# Mutational analysis of a minibinder against a CBS domain protein

The target is a CBS domain containing protein from Pseudomonadota.

Target sequence: MLASLKVKDYMNGTKLTFTPEMEIRRAIHQLIEFKISGAPVIDQRGNMIGFLSEKDCMQVALNAAYQGEAAGRVEEFMHHGVETIDYEASIIDVADIFLRKAYKCMPVIKENRLVGSITRQGILKALEKTANPDSRKPISSQSTKQTIHVSSPN

Starting minibinder sequence: MTLRELFERAKREGDAKNTSILAYQAARRGRLDDALEFFDEFFEMEPGPEAEVYRPAYERAREERRARQ

Predicted starting complex, target first:
Amino acid sequence: MLASLKVKDYMNGTKLTFTPEMEIRRAIHQLIEFKISGAPVIDQRGNMIGFLSEKDCMQVALNAAYQGEAAGRVEEFMHHGVETIDYEASIIDVADIFLRKAYKCMPVIKENRLVGSITRQGILKALEKTANPDSRKPISSQSTKQTIHVSSPN
Amino acid sequence: MTLRELFERAKREGDAKNTSILAYQAARRGRLDDALEFFDEFFEMEPGPEAEVYRPAYERAREERRARQ
């Protein structure tokens, strides 16, 4: 059943991450080049400390227009308090979150480290698996979700 | 617009996120009195524990200002 399928079996690998020290223009270039709407920010210890989105980058553009330069580090523009999901969480937990929030994807954490991302497509793959018994995977137990820190309101 | 003018607008609009950005920008430009004022305003806008992630940047700006005295 869908409730026993785990995030770890349907998540994607990490395609792009930033460091807090990375120059913001480089990060913007990478979002454009990879055609990605945002990416996690990872510190030197491998901890996820924030997320930089296209929306955050719009503020960079506005500041540049007012002040004459688009300069700074990712940590200056990223938002904190990214809601994450545990590696062992059930697909149901993620589906519930996606129904309530306008997230495009969620970072997947194992012991406070980024291990991947889960998308609505990942949930749909899990649904397809349960609708086709010949491809069904073994059922897994439920897990808890976690938040690295509380996000600021947008 | 100047950094001060942007800050005053962010303050009027209750834009805590942009206030934090402007504080970082002021600190990077060596405008340390402004940076500390902007951080102070941000902490008033966001009094919860989540704002503590900004504390190291505030402390760096304060230490840098002290070093220049």
């Amino acid at each position: 059943m869908l409730a026993s399928l785990k995030v770890k079996d349907y998540m994607n690998g990490t395609k792009l991450t930033f460091t807090p020290e990375m120059e913001i223009r480089r990060a913007i270039h990478q979002l454009i080049e990879f055609k990605i709407s945002g990416a996690p920010v990872i510190d030197q210890r491998g901890n996820m400390i924030g997320f930089l989105s296209e929306k955050d980058c719009m503020q960079v553009a506005l500041n540049a227009a007012y002040q004459g330069e688009a300069a700074g580090r990712v940590e200056e523009f990223m938002h904190h308090g990214v809601e994450t999901i545990d590696y062992e969480a059930s697909i149901i937990d993620v589906a519930d979150i996606f129904l309530r929030k306008a997230y495009k994807c969620m970072p997947v954490i194992k012991e406070n480290r980024l291990v991947g991302s889960i998308t609505r497509q990942g949930i749909l793959k899990a649904l397809e698996k349960t609708a086709n018994p010949d491809s069904r995977k073994p059922i897994s137990s439920q897990s808890t979700k976690q938040t690295i820190h509380v996000s600021s309101p947008n | 617009m100047t950094l001060r003018e942007l800050f005053e607008r962010a303050k009027r609009e209750g834009d805590a996120k942009n206030t934090s950005i402007l504080a970082y920008q002021a600190a990077r430009r060596g405008r340390l009195d402004d940076a500390l004022e902007f951080f102070d305003e941000f902490f008033e806008m966001e009094p919860g524990p989540e704002a503590e992630v900004y504390r190291p940047a505030y402390e760096r700006a304060r230490e840098e200002r002290r070093a220049r005295q």

All structures and binding outcomes described here are computational estimates, and none has been measured.

## Round 1: Leu6Ala/Tyr54Gly

The binder mutations Leu6Ala/Tyr54Gly are expected to reduce affinity relative to the starting design, which remains the parent. In the parent, Leu6 on helix 1 lies against target Tyr66 and Gln67, while Tyr54 on helix 4 rests on target His80. With both side chains cut back, the binder cannot be placed reliably. Lost packing is a likely cause, although the two effects cannot be separated.

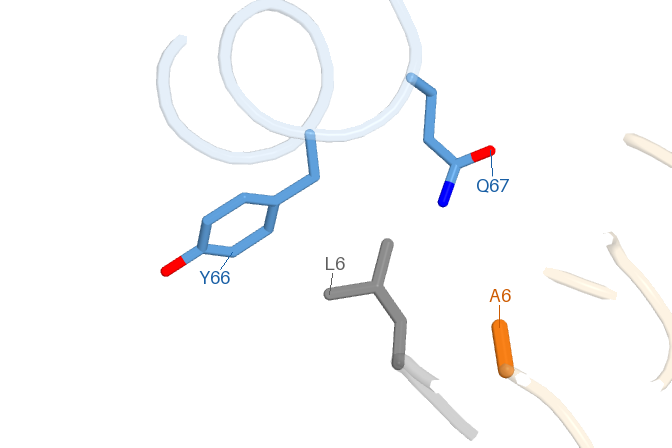
Leu6Ala with target Tyr66 and Gln67, showing the old side chain in gray, the new one in orange and target residues in blue. Here and below, any dashes link polar atoms that lie close in one sampled model; the discussion ignores those that don't recur across predictions.

## Round 2: Lys17Phe

Lys17Phe, on binder helix 2, is predicted to be deleterious. The parent's lysine donates hydrogen bonds to the backbone of target Phe77 and Met78. A phenyl ring has no equivalent donor, which may explain why the variant lacks a well-defined binding mode.

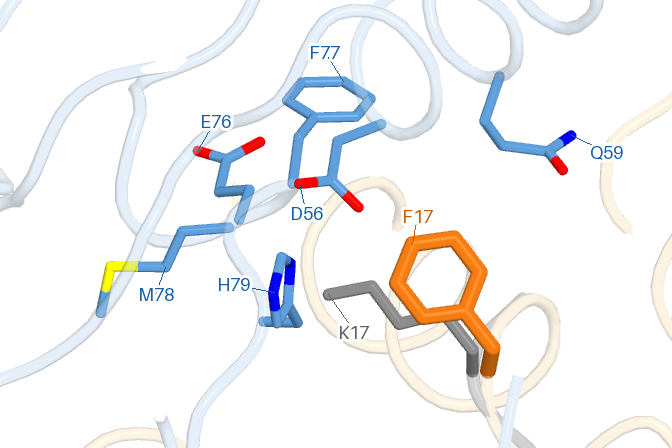
Lys17Phe, laid onto the parent's pose, with target Asp56, Gln59, Glu76, Phe77, Met78 and His79.

## Round 3: Ser20Arg

Ser20Arg, also on helix 2, outperforms the parent in silico and is carried forward. Serine makes no stable contact, whereas arginine hydrogen bonds to the backbone of target Glu76 and Met78. Its length and multiple donors probably let it satisfy carbonyl groups that serine cannot reach.

The binder also shifts. Its Lys17 gains a salt bridge with target Asp56, its Glu46 a hydrogen bond to target His80, and its Glu50 a contact with target Gly81. Meanwhile, binder Met1 and Leu6 let go of target Tyr66.

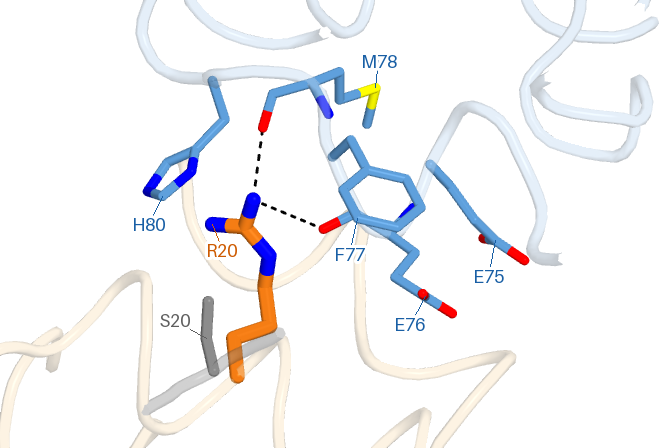
Ser20Arg with target Glu75, Glu76, Phe77, Met78 and His80.

## Round 4: Tyr54Ser

Against the new parent, Tyr54Ser is expected to hurt severely. The parent's tyrosine now lies against target Met78 and His80 and hydrogen bonds to the histidine. Serine retains a hydroxyl, yet no credible complex emerges. This single mutation suggests that the ring matters, both as a packing surface and as a spacer that brings the hydroxyl to the target.

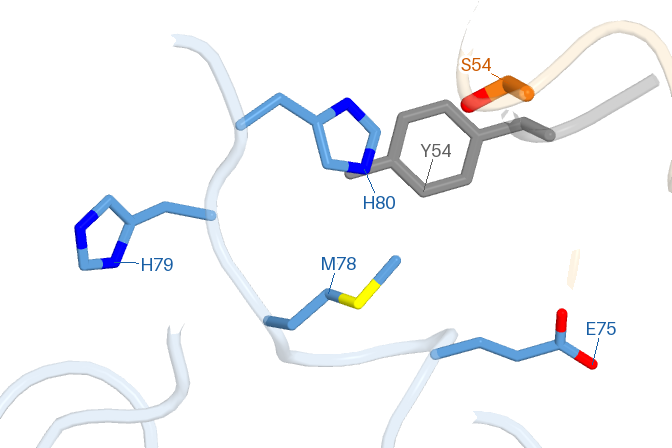
Tyr54Ser with target Glu75, Met78, His79 and His80.

## Round 5: Arg20Glu/Tyr54Gly

The Arg20Glu/Tyr54Gly variant is far inferior by the score, and its placement is uncertain. Glutamate cannot replace arginine as a donor to the backbone of target Glu76 and Met78, and it brings negative charge to an acidic patch. Glycine removes the ring that met target Met78 and His80 and may also loosen helix 4. Either change could contribute.

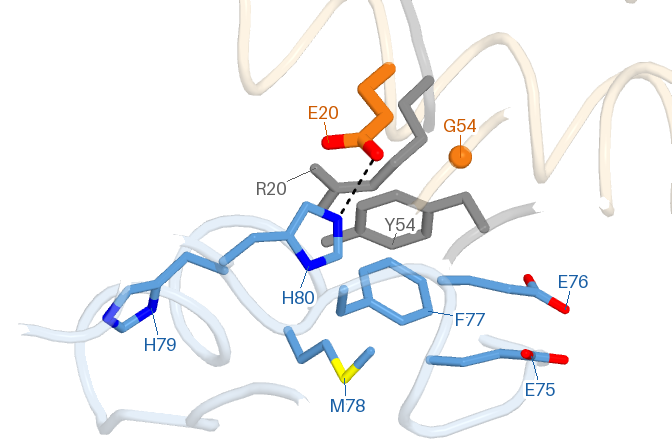
Arg20Glu/Tyr54Gly with the target segment from Glu75 to His80.

## Round 6: Ile21Ala/Ala51Phe

A large loss of affinity is expected for Ile21Ala/Ala51Phe. In the parent, Ile21 on helix 2 makes a hydrophobic contact with target Phe77, while Ala51 on helix 4 only grazes target His80. The variant has no dependable docked structure. Shortening the isoleucine may leave a gap, and the added ring may crowd the histidine, but neither mutation is tested alone.

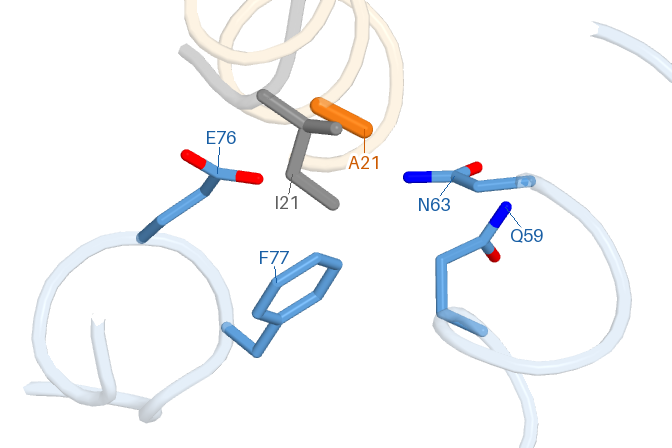
Ile21Ala, laid onto the parent's pose, with target Gln59, Asn63, Glu76 and Phe77.

## Round 7: Ala51Gly/Arg60Gln

Ala51Gly/Arg60Gln, a pair on helix 4, underperforms in silico. The parent's Arg60 forms a salt bridge with target Glu75, despite lying near the like charge of target Arg73. Neither new residue holds a contact with the target.

The binder moves, returning its Met1 and Leu6 to target Tyr66. In exchange, binder Lys17 loses its hydrogen bond to the backbone of target Phe77, binder Tyr24 leaves target Glu75, and binder Arg28 loses a salt bridge with target Glu69. The missing charge at position 60, a helix made more flexible by glycine, or both could be responsible.

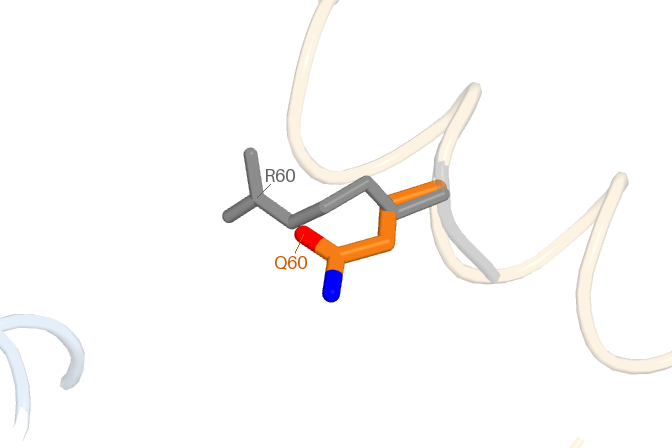
Arg60Gln, with the parent laid onto the new pose and no target residue near enough to draw.

## Round 8: Arg28Lys

Arg28Lys, on helix 2, is expected to reduce affinity. Arginine forms salt bridges with target Glu69 and Glu76 and hydrogen bonds to the backbone of target Ala71. Lysine keeps only the backbone bond. Positive charge alone therefore seems insufficient here: the broad guanidinium group can span partners that a compact amino group apparently cannot.

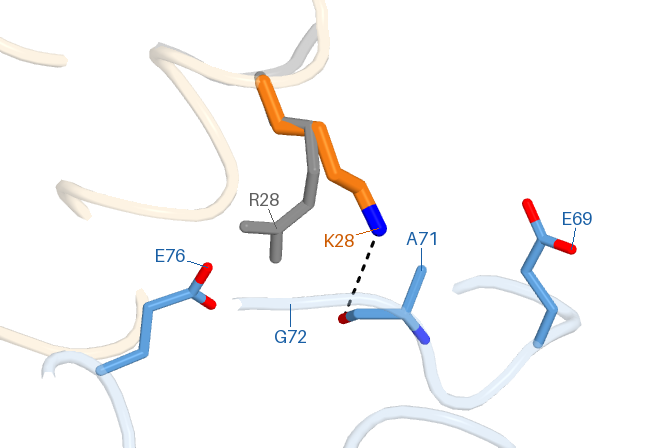
Arg28Lys with target Glu69, Ala71, Gly72 and Glu76.

## Round 9: Gln25Arg

Gln25Arg, on helix 2, is expected to enhance affinity, and it joins Ser20Arg in the parent. The glutamine rests against target Glu69, whereas arginine hydrogen bonds to target Gln67. The new bond is a plausible source of the gain. Extra positive charge beside an acidic loop may also help, although no salt bridge from this arginine is modelled.

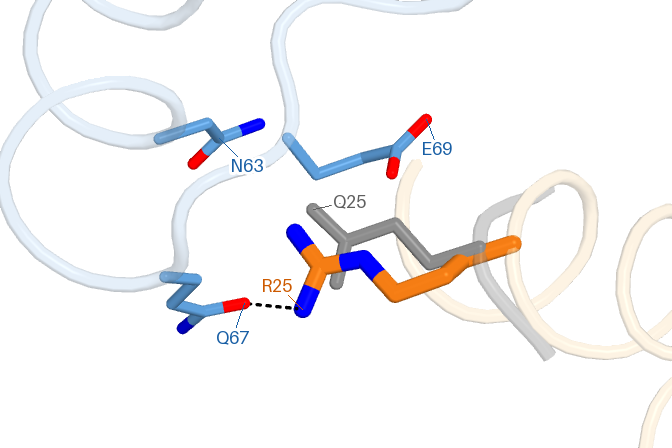
Gln25Arg with target Asn63, Gln67 and Glu69.

## Round 10: Arg25Lys/Tyr54Met

Arg25Lys/Tyr54Met is predicted to be strongly deleterious, with no convincing bound arrangement. Lysine may fail to reproduce the arginine's hydrogen bond to target Gln67. Methionine is hydrophobic, but it lacks the flat ring and hydroxyl that tyrosine presents to target Met78 and His80. The result agrees with the sensitivity of position 54 to serine, though each mutation's share is unknown.

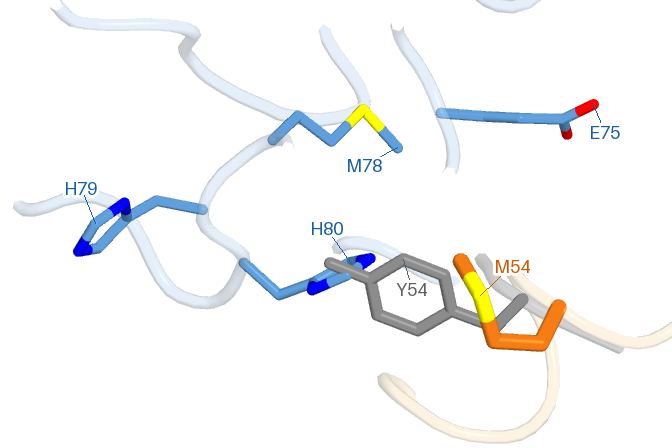
Tyr54Met with target Glu75, Met78, His79 and His80.

## Round 11: Arg28Tyr/Glu50Asp

With Arg28Tyr/Glu50Asp, the binder underperforms by a wide margin in silico and cannot be positioned with confidence. The parent's Arg28 touches target Ala71 and pairs with target Glu76, a salt bridge that neutral tyrosine cannot make. On helix 4, binder Glu50 meets target Gly81, which the shorter aspartate might miss. Loss of the salt bridge would fit the Arg28Lys result, but both mutations may matter.

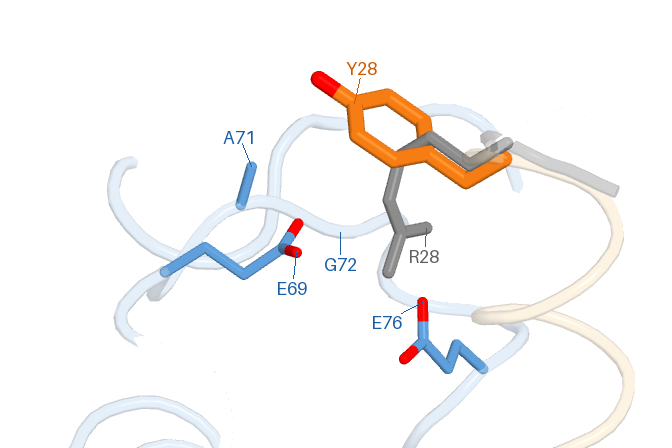
Arg28Tyr with target Glu69, Ala71, Gly72 and Glu76.

## Round 12: Asp34Glu

Asp34Glu, on helix 3, is predicted to be neutral and is not retained. Neither side chain engages the target, so lengthening the residue while keeping its charge presumably leaves the interface undisturbed.

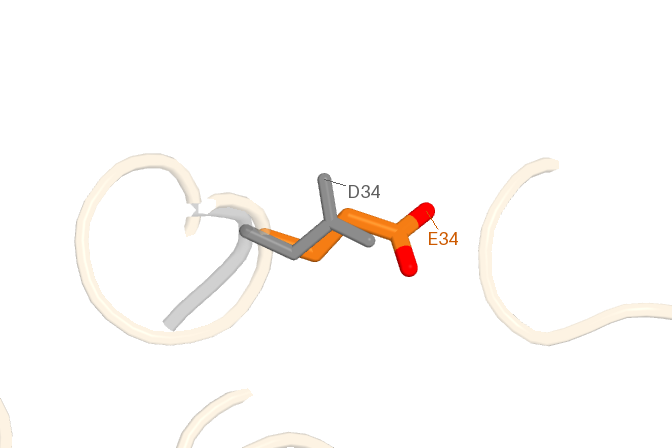
Asp34Glu, with no target residue near enough to draw.

## Round 13: Val53Ile

Val53Ile, on helix 4, is about level with the parent by the score, so valine stays. Isoleucine preserves the contact with target Ile49 and extends to target His80. Binder Phe42 also reaches that histidine, and binder Tyr54 settles against target Glu75. These added contacts bring no evident predicted benefit.

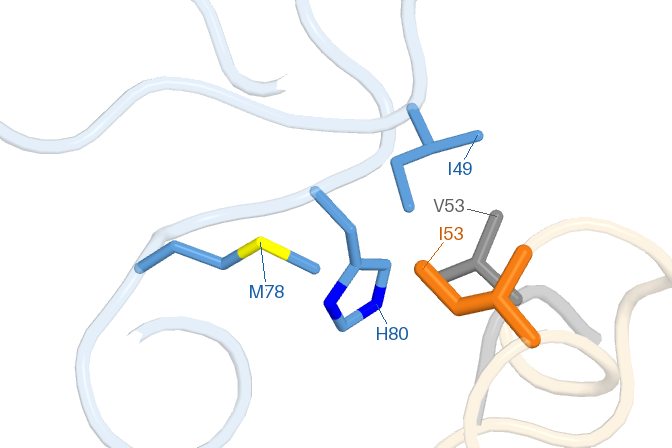
Val53Ile with target Ile49, Met78 and His80.

## Round 14: Ala51Gln/Tyr58Arg

Together, the helix 4 mutations Ala51Gln/Tyr58Arg are expected to help, and both enter the parent. Their own contacts do not explain the gain: the old alanine scarcely reaches target His80, and neither the old tyrosine nor the new residues engage the target steadily.

Nearby, however, binder Glu50 moves from target Gly81 to His80, and binder Tyr54 gains packing against target Glu75 and a hydrogen bond to its backbone. The pair may act indirectly by adjusting how helix 4 sits, and neither mutation can be credited alone.

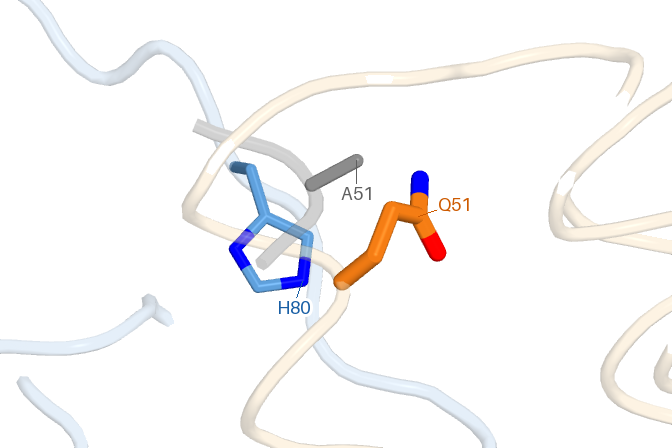
Ala51Gln with target His80.

## Round 15: Asn18Gln/Asp34Glu

Little change in affinity is expected from Asn18Gln/Asp34Glu, and the parent is kept. Binder Asn18 on helix 2 has no lasting contact in this parent, and the longer glutamine only brushes target Gln59. Position 34 again makes no stable contact.

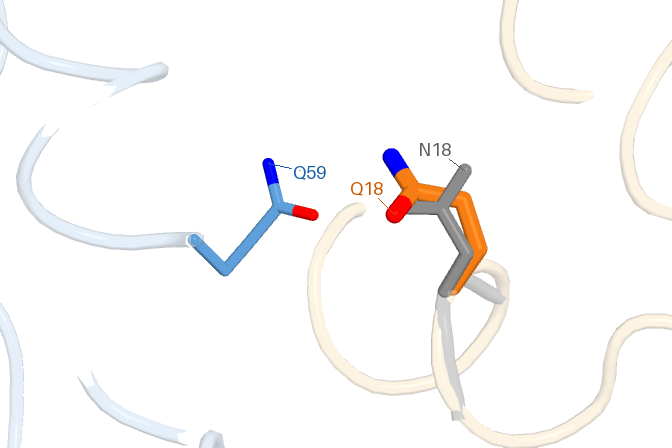
Asn18Gln with target Gln59.

## Round 16: Arg4Glu

Arg4Glu, on helix 1, performs much like the parent in silico and is not adopted. Neither residue holds a contact with the target, which probably explains why even a charge reversal is tolerated.

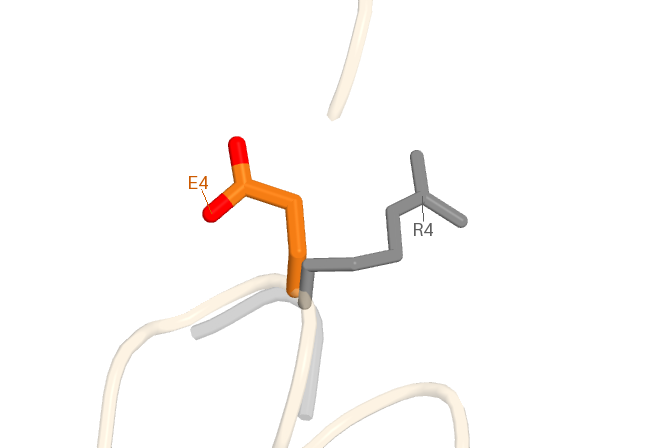
Arg4Glu, with no target residue near enough to draw.

## Round 17: Arg9Ala/Asn18Gln

The combination Arg9Ala/Asn18Gln is predicted to be neutral and is set aside. Binder Arg9 on helix 1 leans on target Tyr66 in the starting design, but that contact is absent from the current parent, so alanine has little to disrupt. Binder Gln18 once more makes only glancing contact with target Gln59.

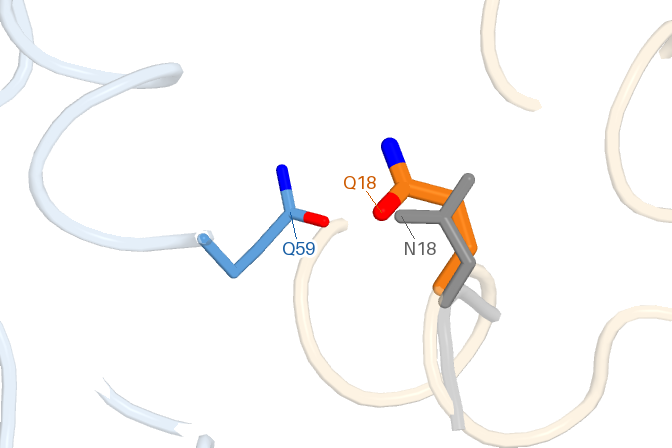
Asn18Gln with target Gln59.

## Round 18: Val53Ile

Repeated on the parent that carries Ala51Gln/Tyr58Arg, Val53Ile is expected neither to help nor to hurt appreciably, and it is not kept. Isoleucine maintains the contact with target Ile49 and this time adds target Met78. Either branched hydrophobic residue appears adequate.

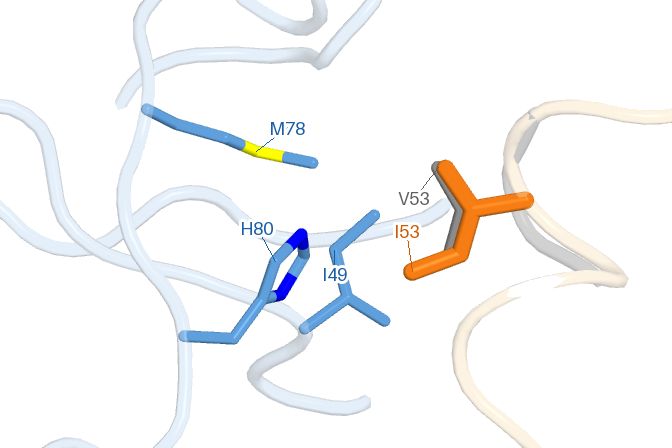
Val53Ile with target Ile49, Met78 and His80.

## The resulting design: Ser20Arg/Gln25Arg/Ala51Gln/Tyr58Arg

The best design is the parent established in round 14. It is far superior to the starting design by the score, and its interface is predicted with confidence.

Final sequence: MTLRELFERAKREGDAKNTRILAYRAARRGRLDDALEFFDEFFEMEPGPEQEVYRPARERAREERRARQ

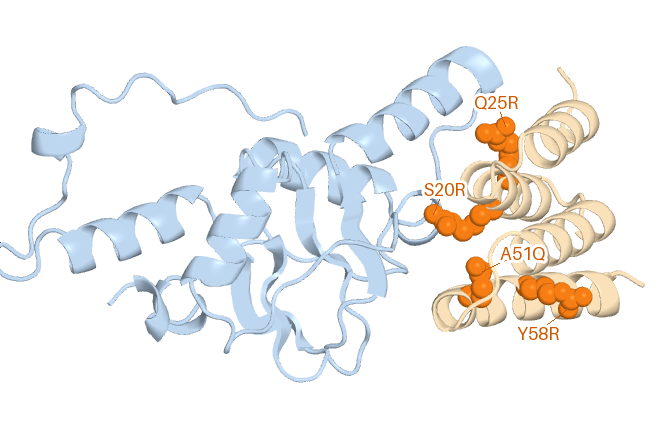
The whole final complex, with the target in pale blue, the binder in pale orange and side chains that differ from the start as orange spheres.

## What this target wants from a binder

The predictions favor long, positively charged hydrogen bond donors along helix 2, facing the target's acidic side chains and accessible backbone. In the final model, binder Lys17 pairs with target Asp56 and bonds to the backbone of target Phe77, while binder Arg20 engages the backbone of target Glu75, Glu76 and Met78. Binder Arg28 bridges target Glu69 and Glu76 and bonds to the backbone of target Ala71. Arginine is also favored over glutamine at position 25, where it now hydrogen bonds to target Asn63 and lies along target Gln67 and Glu69.

On helix 4, the predictions favor tyrosine at position 54, which combines packing against target Glu75, Met78 and His80 with hydrogen bonding. Beside it, either valine or isoleucine at position 53 suits target Ile49. Gln51 and Arg58 are favored as a pair in the binder, perhaps indirectly.

Other modelled contacts appear worth preserving, although no single mutation tests them. Binder Ile21 offers a hydrophobic surface to target Phe77, binder Tyr24 covers target Glu75 and Glu76, and binder Glu50 rests on target His80. Binder Arg29 and Arg60 form salt bridges with target Glu69 and Glu75, respectively.

The changes tried at binder positions 4, 9, 18 and 34 make little predicted difference. The predictions argue most directly against removing the ring at position 54, replacing the donor at position 17 with a nonpolar ring, or treating lysine as equivalent to arginine at position 28. With less certainty, because the evidence comes from paired mutations, they also disfavor an acid at position 20, a small residue at position 21 and glycine within helix 4.